# Mutating a minibinder against a bacterial CENP-V/GFA domain protein

The starting design was an 80-residue minibinder that laid two helices against a bacterial CENP-V/GFA domain-containing protein. All structures and outcomes here were computed rather than measured, and real binding may differ.

Target sequence: MSRSVTGGCRCGAVRYDLTPDRLPPVYCCHCRDCQTWSGSAFVEQAVVPANALSITKGAPTEQAFTTPIGVISRQFGCPACFSRLYTASPSRPGMLTLRAGTLDASDAVMPIAHIWTKRMQRWITLPDGVPAFAENAPADAFAAILSRAVRGEAT

Starting binder sequence: SDDFAEGVVLIFLDIASDAEKKGDAAVMNKTLSITKEMIEEFPNEVKKYEKQFLEILGKFDENLAKEFKAALDEGLRRAQ

Modelled complex:
Amino acid sequence: MSRSVTGGCRCGAVRYDLTPDRLPPVYCCHCRDCQTWSGSAFVEQAVVPANALSITKGAPTEQAFTTPIGVISRQFGCPACFSRLYTASPSRPGMLTLRAGTLDASDAVMPIAHIWTKRMQRWITLPDGVPAFAENAPADAFAAILSRAVRGEAT
Amino acid sequence: SDDFAEGVVLIFLDIASDAEKKGDAAVMNKTLSITKEMIEEFPNEVKKYEKQFLEILGKFDENLAKEFKAALDEGLRRAQ
Repeated sequence: MSRSVTGGCRCGAVRYDLTPDRLPPVYCCHCRDCQTWSGSAFVEQAVVPANALSITKGAPTEQAFTTPIGVISRQFGCPACFSRLYTASPSRPGMLTLRAGTLDASDAVMPIAHIWTKRMQRWITLPDGVPAFAENAPADAFAAILSRAVRGEAT
Repeated sequence: SDDFAEGVVLIFLDIASDAEKKGDAAVMNKTLSITKEMIEEFPNEVKKYEKQFLEILGKFDENLAKEFKAALDEGLRRAQ
């Protein structure tokens, strides 16, 4: 069996594997919606292909809603403990946004970027050398950061 | 294949699609440049989305589509 990065909900009812056997690139969003949504200072997120994530135990429940700008957001979480595992959008078919805090090896996560730092809680100090953006990162800058991370050039 | 590299390629495709809709030449050219860097290490992952890239780039600027195709063909040849 190949070594997979694994994760799941807080209560253990829903489990997943990721392939390949390495951590995905993870970034942090500090916006107020992410703070409210998580009940935490920020959200650690990773964009992964849907075919990289396999449910190995249980089944997540979907909740869908339409954002104010008309985008459908599909939220996937544990029906027993409400841990949110990932989201999907029809506007980005084939991709999931994983809640990286649900990874078993979450303590090994080293975020490659921070966005919406203008809303960052005042007690947080960001590491030197990690790109930080007051709002959304410009798309091309974010693409470059992701490219370096998967090619193993992150600093 | 590397699924996380494929995920990054999907993000590039989304960015290129948005740049095409907006007519944003600066973002499109930068995205193509980064995609060509990805081709150097992950040509098979980029090849999976060749048709989509060619469609988006061709709508925007046929010379960019030709540039992408040439880079991909070279990257695939080197990987064999």

On the binder's first helix, F4 sat against the target loop running from T19 to P24, while V8, L10, I11, F12 and I15 covered a largely nonpolar target surface including M95, A139, A143, L146 and V150. The second helix ran along the target from D140 to R151. Binder residues D2, D14 and E37 formed salt bridges with target R22, R92 and R151, respectively.

Each step mutated the incumbent, the best design so far, and was compared with it. Mutations always refer to the binder.

## Step 1: D3K+L10M

According to the prediction, D3K+L10M bound better than the starting design, and it became the incumbent. Near the start of the first helix, D3 had hydrogen-bonded to target T19. K3 instead reached the backbone of target N51 and lay against N51 and A52, as lysine's long, flexible chain allows. M10 touched target M95, as leucine had. Neither mutation was tested alone, so the credit could not be divided.

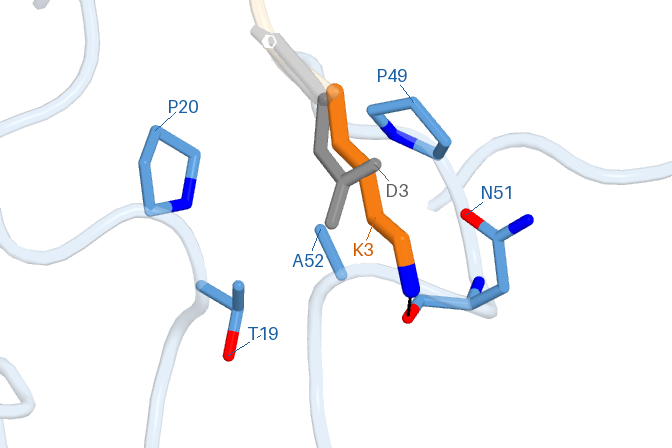
D3K is shown with the old side chain in gray, the new one in orange, and target residues including T19, N51 and A52 in blue. These views use one predicted model apiece and draw its polar contacts as dashes; the text follows the consensus of the predictions, so the two can differ.

## Step 2: G7S+I11L+E37W

Modelled binding of G7S+I11L+E37W was judged far worse, and the variant was dropped. G7 had grazed target P49 and M95, I11 had rested on that same methionine, and E37 had paired with target R151. The variant could not be placed reliably, so its contacts offered no explanation.

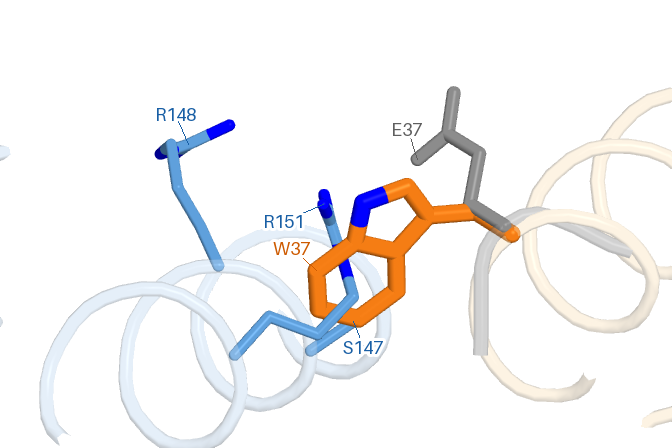
E37W is shown near target S147, R148 and R151, with the variant laid onto the earlier design's pose.

## Step 3: V8F+I15Y

V8F+I15Y made predicted binding far worse and was discarded. On the first helix, F8 kept valine's contacts with target L146 and V150 and added P25 and V47, while Y15 extended from target A139 to A143. Meanwhile, binder F4 lost target L23 and V48. The larger rings may have shifted the helix, gaining contacts at the expense of overall fit.

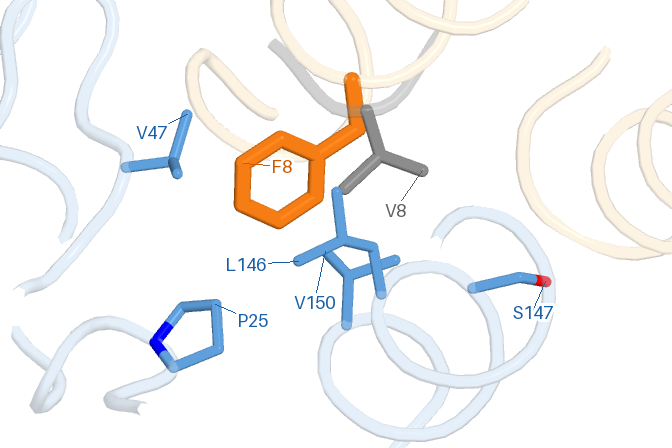
V8F is shown among target P25, V47, L146 and V150.

## Step 4: F4Y

Compared with the incumbent, F4Y showed a gain in predicted affinity and was kept. Tyrosine stayed against the same target loop and V48, gave up target L18, picked up P25, and hydrogen-bonded to the backbone of R22. Its hydroxyl allows a polar contact while the ring preserves nonpolar packing, although the gain could not be assigned to that bond alone.

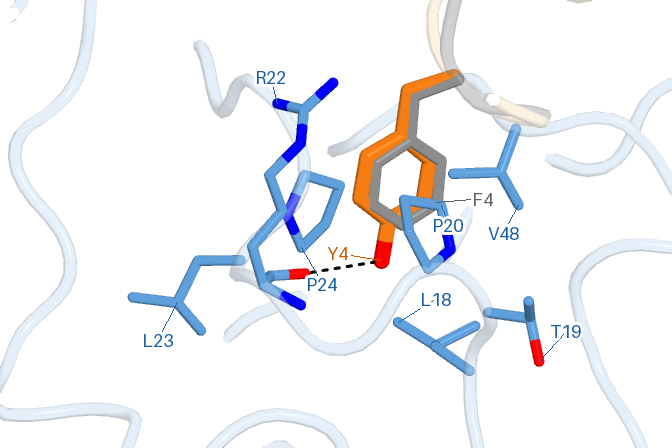
F4Y is shown beside target P20, R22, L23, P24 and V48.

## Step 5: K30R

With K30R, the modelled association seemed to improve, and the mutation was carried forward. On the second helix, K30 had merely leaned on target D140, whereas R30 formed a salt bridge with it. Arginine's longer reach and broad charged tip probably suited that carboxylate. Binder F12 also gained contact with target S147.

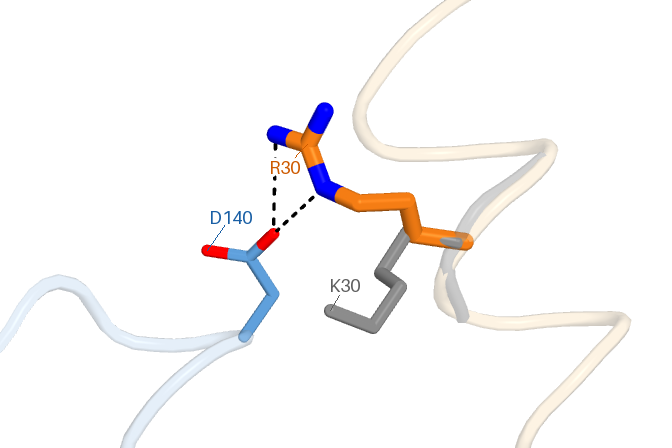
K30R is shown with target D140.

## Step 6: D2E+M38D

D2E+M38D seemed to hurt predicted binding, so the incumbent stayed. In the binder's opening loop, E2 preserved the salt bridge to target R22. On the second helix, M38 had covered target S147, V150 and R151, whereas D38 hydrogen-bonded to the serine and paired with the arginine. These polar bonds may not have repaid the lost packing and the cost of stripping water from aspartate, though D2E could also have contributed.

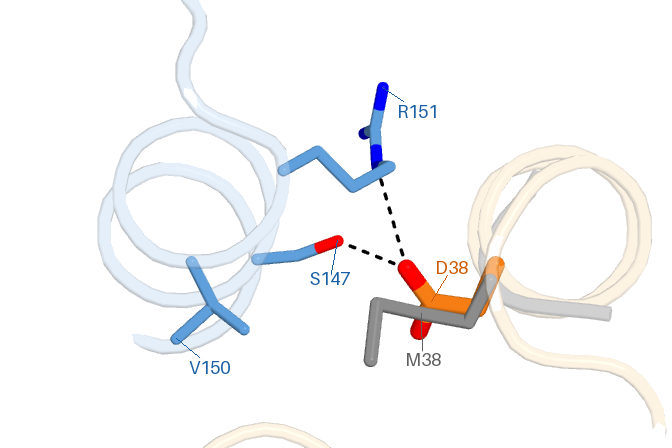
M38D is shown against target S147, V150 and R151.

## Step 7: D14M+E37D+E41D

D14M+E37D+E41D was predicted to bind better and became the incumbent. D14 had by now lost steady contact with the target, and M14 settled against target R92. Arginine offers a nonpolar stem as well as a charge, which may explain the fit.

On the second helix, D37 traded the salt bridge with target R151 for a hydrogen bond involving backbone. D41 added a salt bridge to the packing E41 had made there, and binder E40 paired with that arginine too. Which mutation mattered most remained unknown.

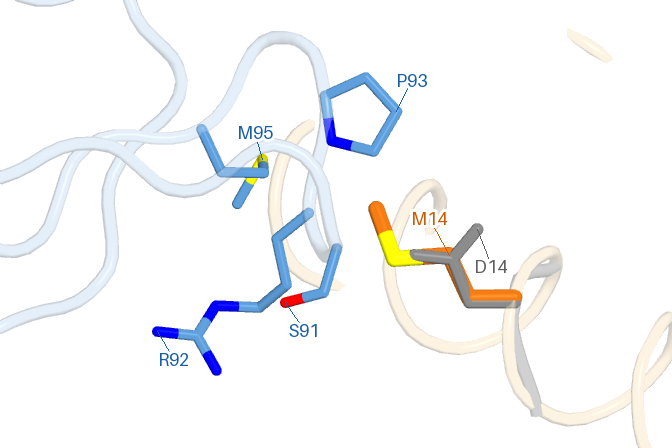
D14M is shown near target S91, R92, P93 and M95.

## Step 8: Y4Q

Set against the incumbent, Y4Q was judged worse in computed binding and was not kept. Glutamine still touched target P20, R22 and P24, but lost T19, L23, V48 and the bond to the R22 backbone. Binder K3 also lost its hydrogen bond to target N51. A polar amide was plausibly a poorer partner for this proline-rich surface.

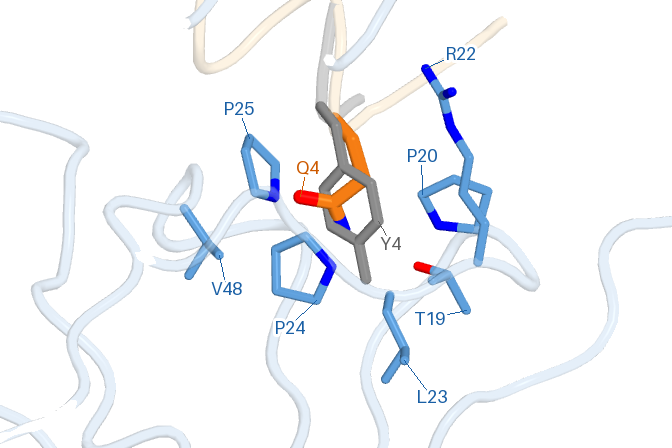
Y4Q is shown beside target P20, R22, P24 and V48.

## Step 9: E6N

E6N left predicted binding about the same and was not adopted. Neither glutamate nor asparagine at this first-helix position held a lasting contact with the target, which probably explains why removing the charge mattered little.

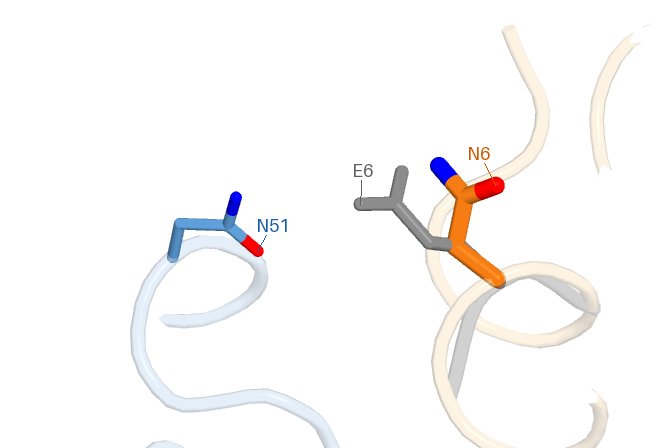
E6N is shown with target N51.

## Step 10: K3P+I15M+M28F

The binder carrying K3P+I15M+M28F showed a large loss of predicted affinity and was rejected. P3 lay against target T19 and P20, giving up lysine's contacts with N51 and A52. M15 kept target A139 and added D140, while position 28 on the second helix had no steady target contact before or after. Proline cannot donate a hydrogen bond and constrains the backbone, making it a plausible culprit, but its effect was not isolated.

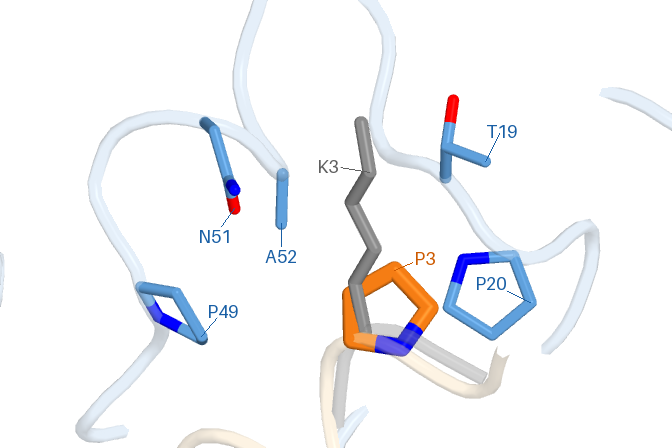
K3P is shown among target T19, P20, N51 and A52.

## Step 11: E40R

With E40R, the modelled association seemed to hold, and the incumbent remained. This second-helix mutation replaced a salt bridge to target R151 with a nearby positive charge. The expected repulsion did not show in the outcome, suggesting that the original pairing contributed little.

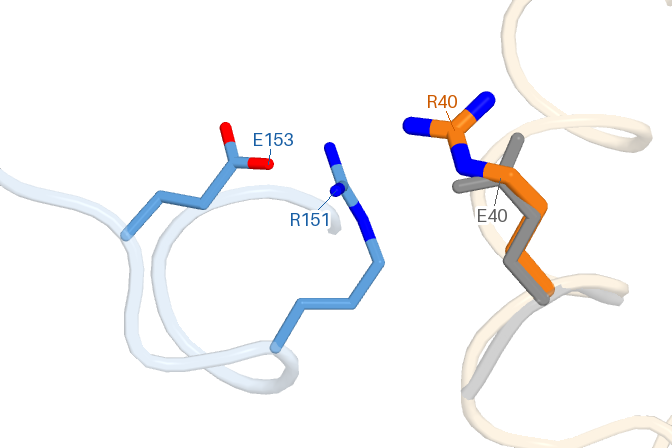
E40R is shown near target R151 and E153.

## Step 12: Y4I

Y4I seemed to do little to predicted binding, so tyrosine stayed. Isoleucine lost the bond to the target R22 backbone and touched only target P20, R22 and P24, just as glutamine had. Those contacts therefore did not explain why the two fared differently. Hydrophobic character may have mattered, and tyrosine's hydrogen bond was apparently dispensable.

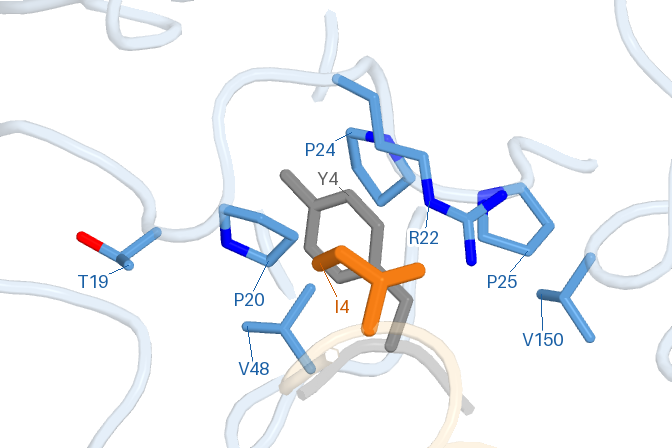
Y4I is shown beside target P20, R22, P24 and V48.

## Step 13: F12L

According to the prediction, F12L bound better, and it became the incumbent. On the first helix, leucine rested on target A143 as phenylalanine had, while binder E40 lost its salt bridge to target R151. The contacts did not account for the gain, though a smaller side chain may have fitted more easily against the target helix.

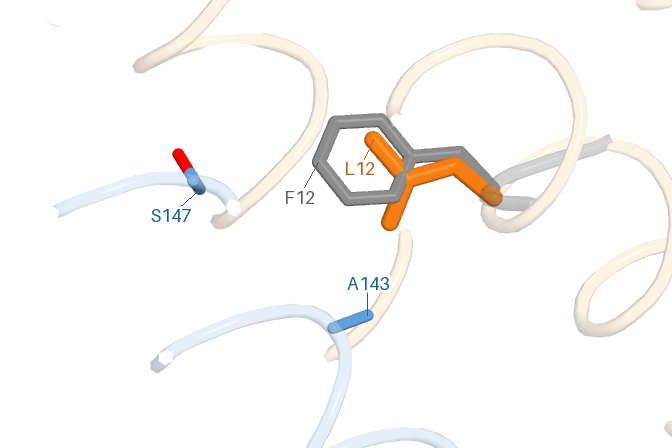
F12L is shown against target A143 and S147.

## Step 14: K3G+M38A

Computed binding of K3G+M38A was judged worse, and both mutations were dropped. G3 lost the hold on target N51 and A52 and only brushed T19, P20 and P49. A38 scarcely reached target S147 and no longer covered V150 or R151. Either truncation could have removed useful packing.

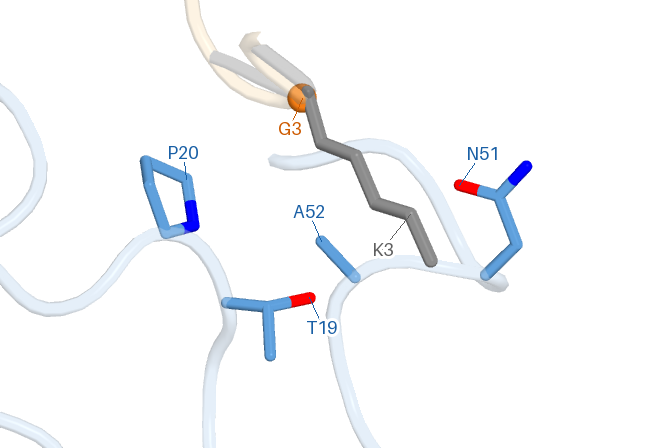
K3G is shown among target T19, P20, N51 and A52.

## Step 15: D37E

D37E made no clear difference to predicted binding and was not kept. Restoring the starting glutamate preserved the backbone hydrogen bond with target R151 but lost the packing against it, while binder E40 regained its salt bridge. Side-chain length seemed unimportant here.

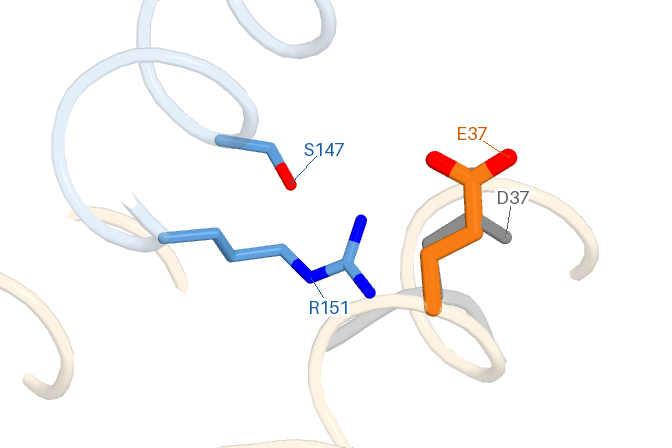
D37E is shown near target S147 and R151.

## Step 16: D37N

Relative to the incumbent, D37N showed essentially no change in predicted affinity, so aspartate stayed. Asparagine, similar in shape but neutral, kept both the backbone hydrogen bond and the packing with target R151, and binder E40 again paired with that arginine. A charge at position 37 appeared unnecessary, perhaps because nearby acids supplied one.

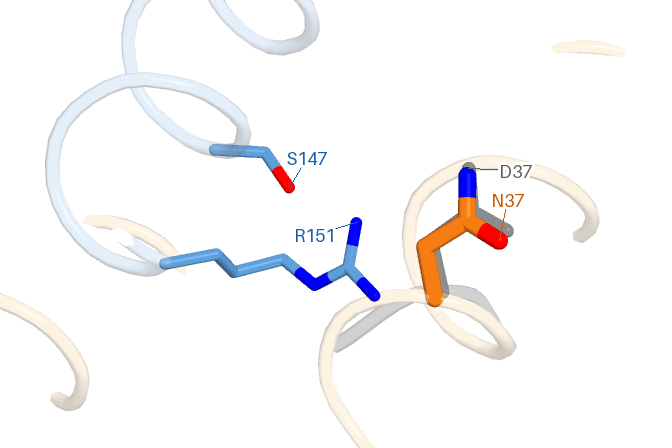
D37N is shown near target S147 and R151.

## The best design and what the target favored

The best design came from step 13 and carried D3K+F4Y+L10M+F12L+D14M+K30R+E37D+E41D. It was predicted to bind far better than the start, with a confidently modelled interface.

Final binder sequence: SDKYAEGVVMILLMIASDAEKKGDAAVMNRTLSITKDMIEDFPNEVKKYEKQFLEILGKFDENLAKEFKAALDEGLRRAQ

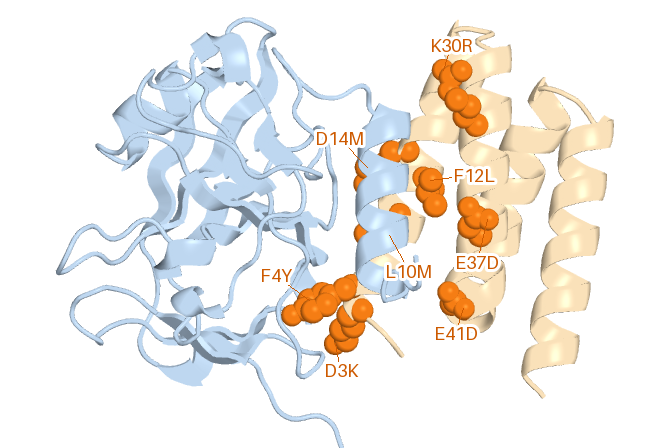
The final complex is shown with the target in pale blue, the binder in pale orange, and side chains that differ from the start as orange spheres.

At the beginning of the binder's first helix, the predictions favored lysine at position 3, reaching target N51, and tyrosine or isoleucine at position 4, against the proline-rich loop. Further along, they favored a nonpolar face of moderate bulk: V8, M10, I11, L12, M14 and I15. On the second helix, they favored R30 opposite target D140, M38 across target S147, V150 and R151, and D41 beside that arginine, with I34 and the loop residue F42 supplying untested packing. Binder positions 6, 37 and 40 tolerated the single mutations tried.

The predictions disfavored glutamine at position 4 and preferred leucine to phenylalanine at 12. With less certainty, because the mutations came in groups, they argued against aromatic rings at 8 and 15, proline or glycine at 3, aspartate or alanine at 38, and the combination G7S+I11L+E37W.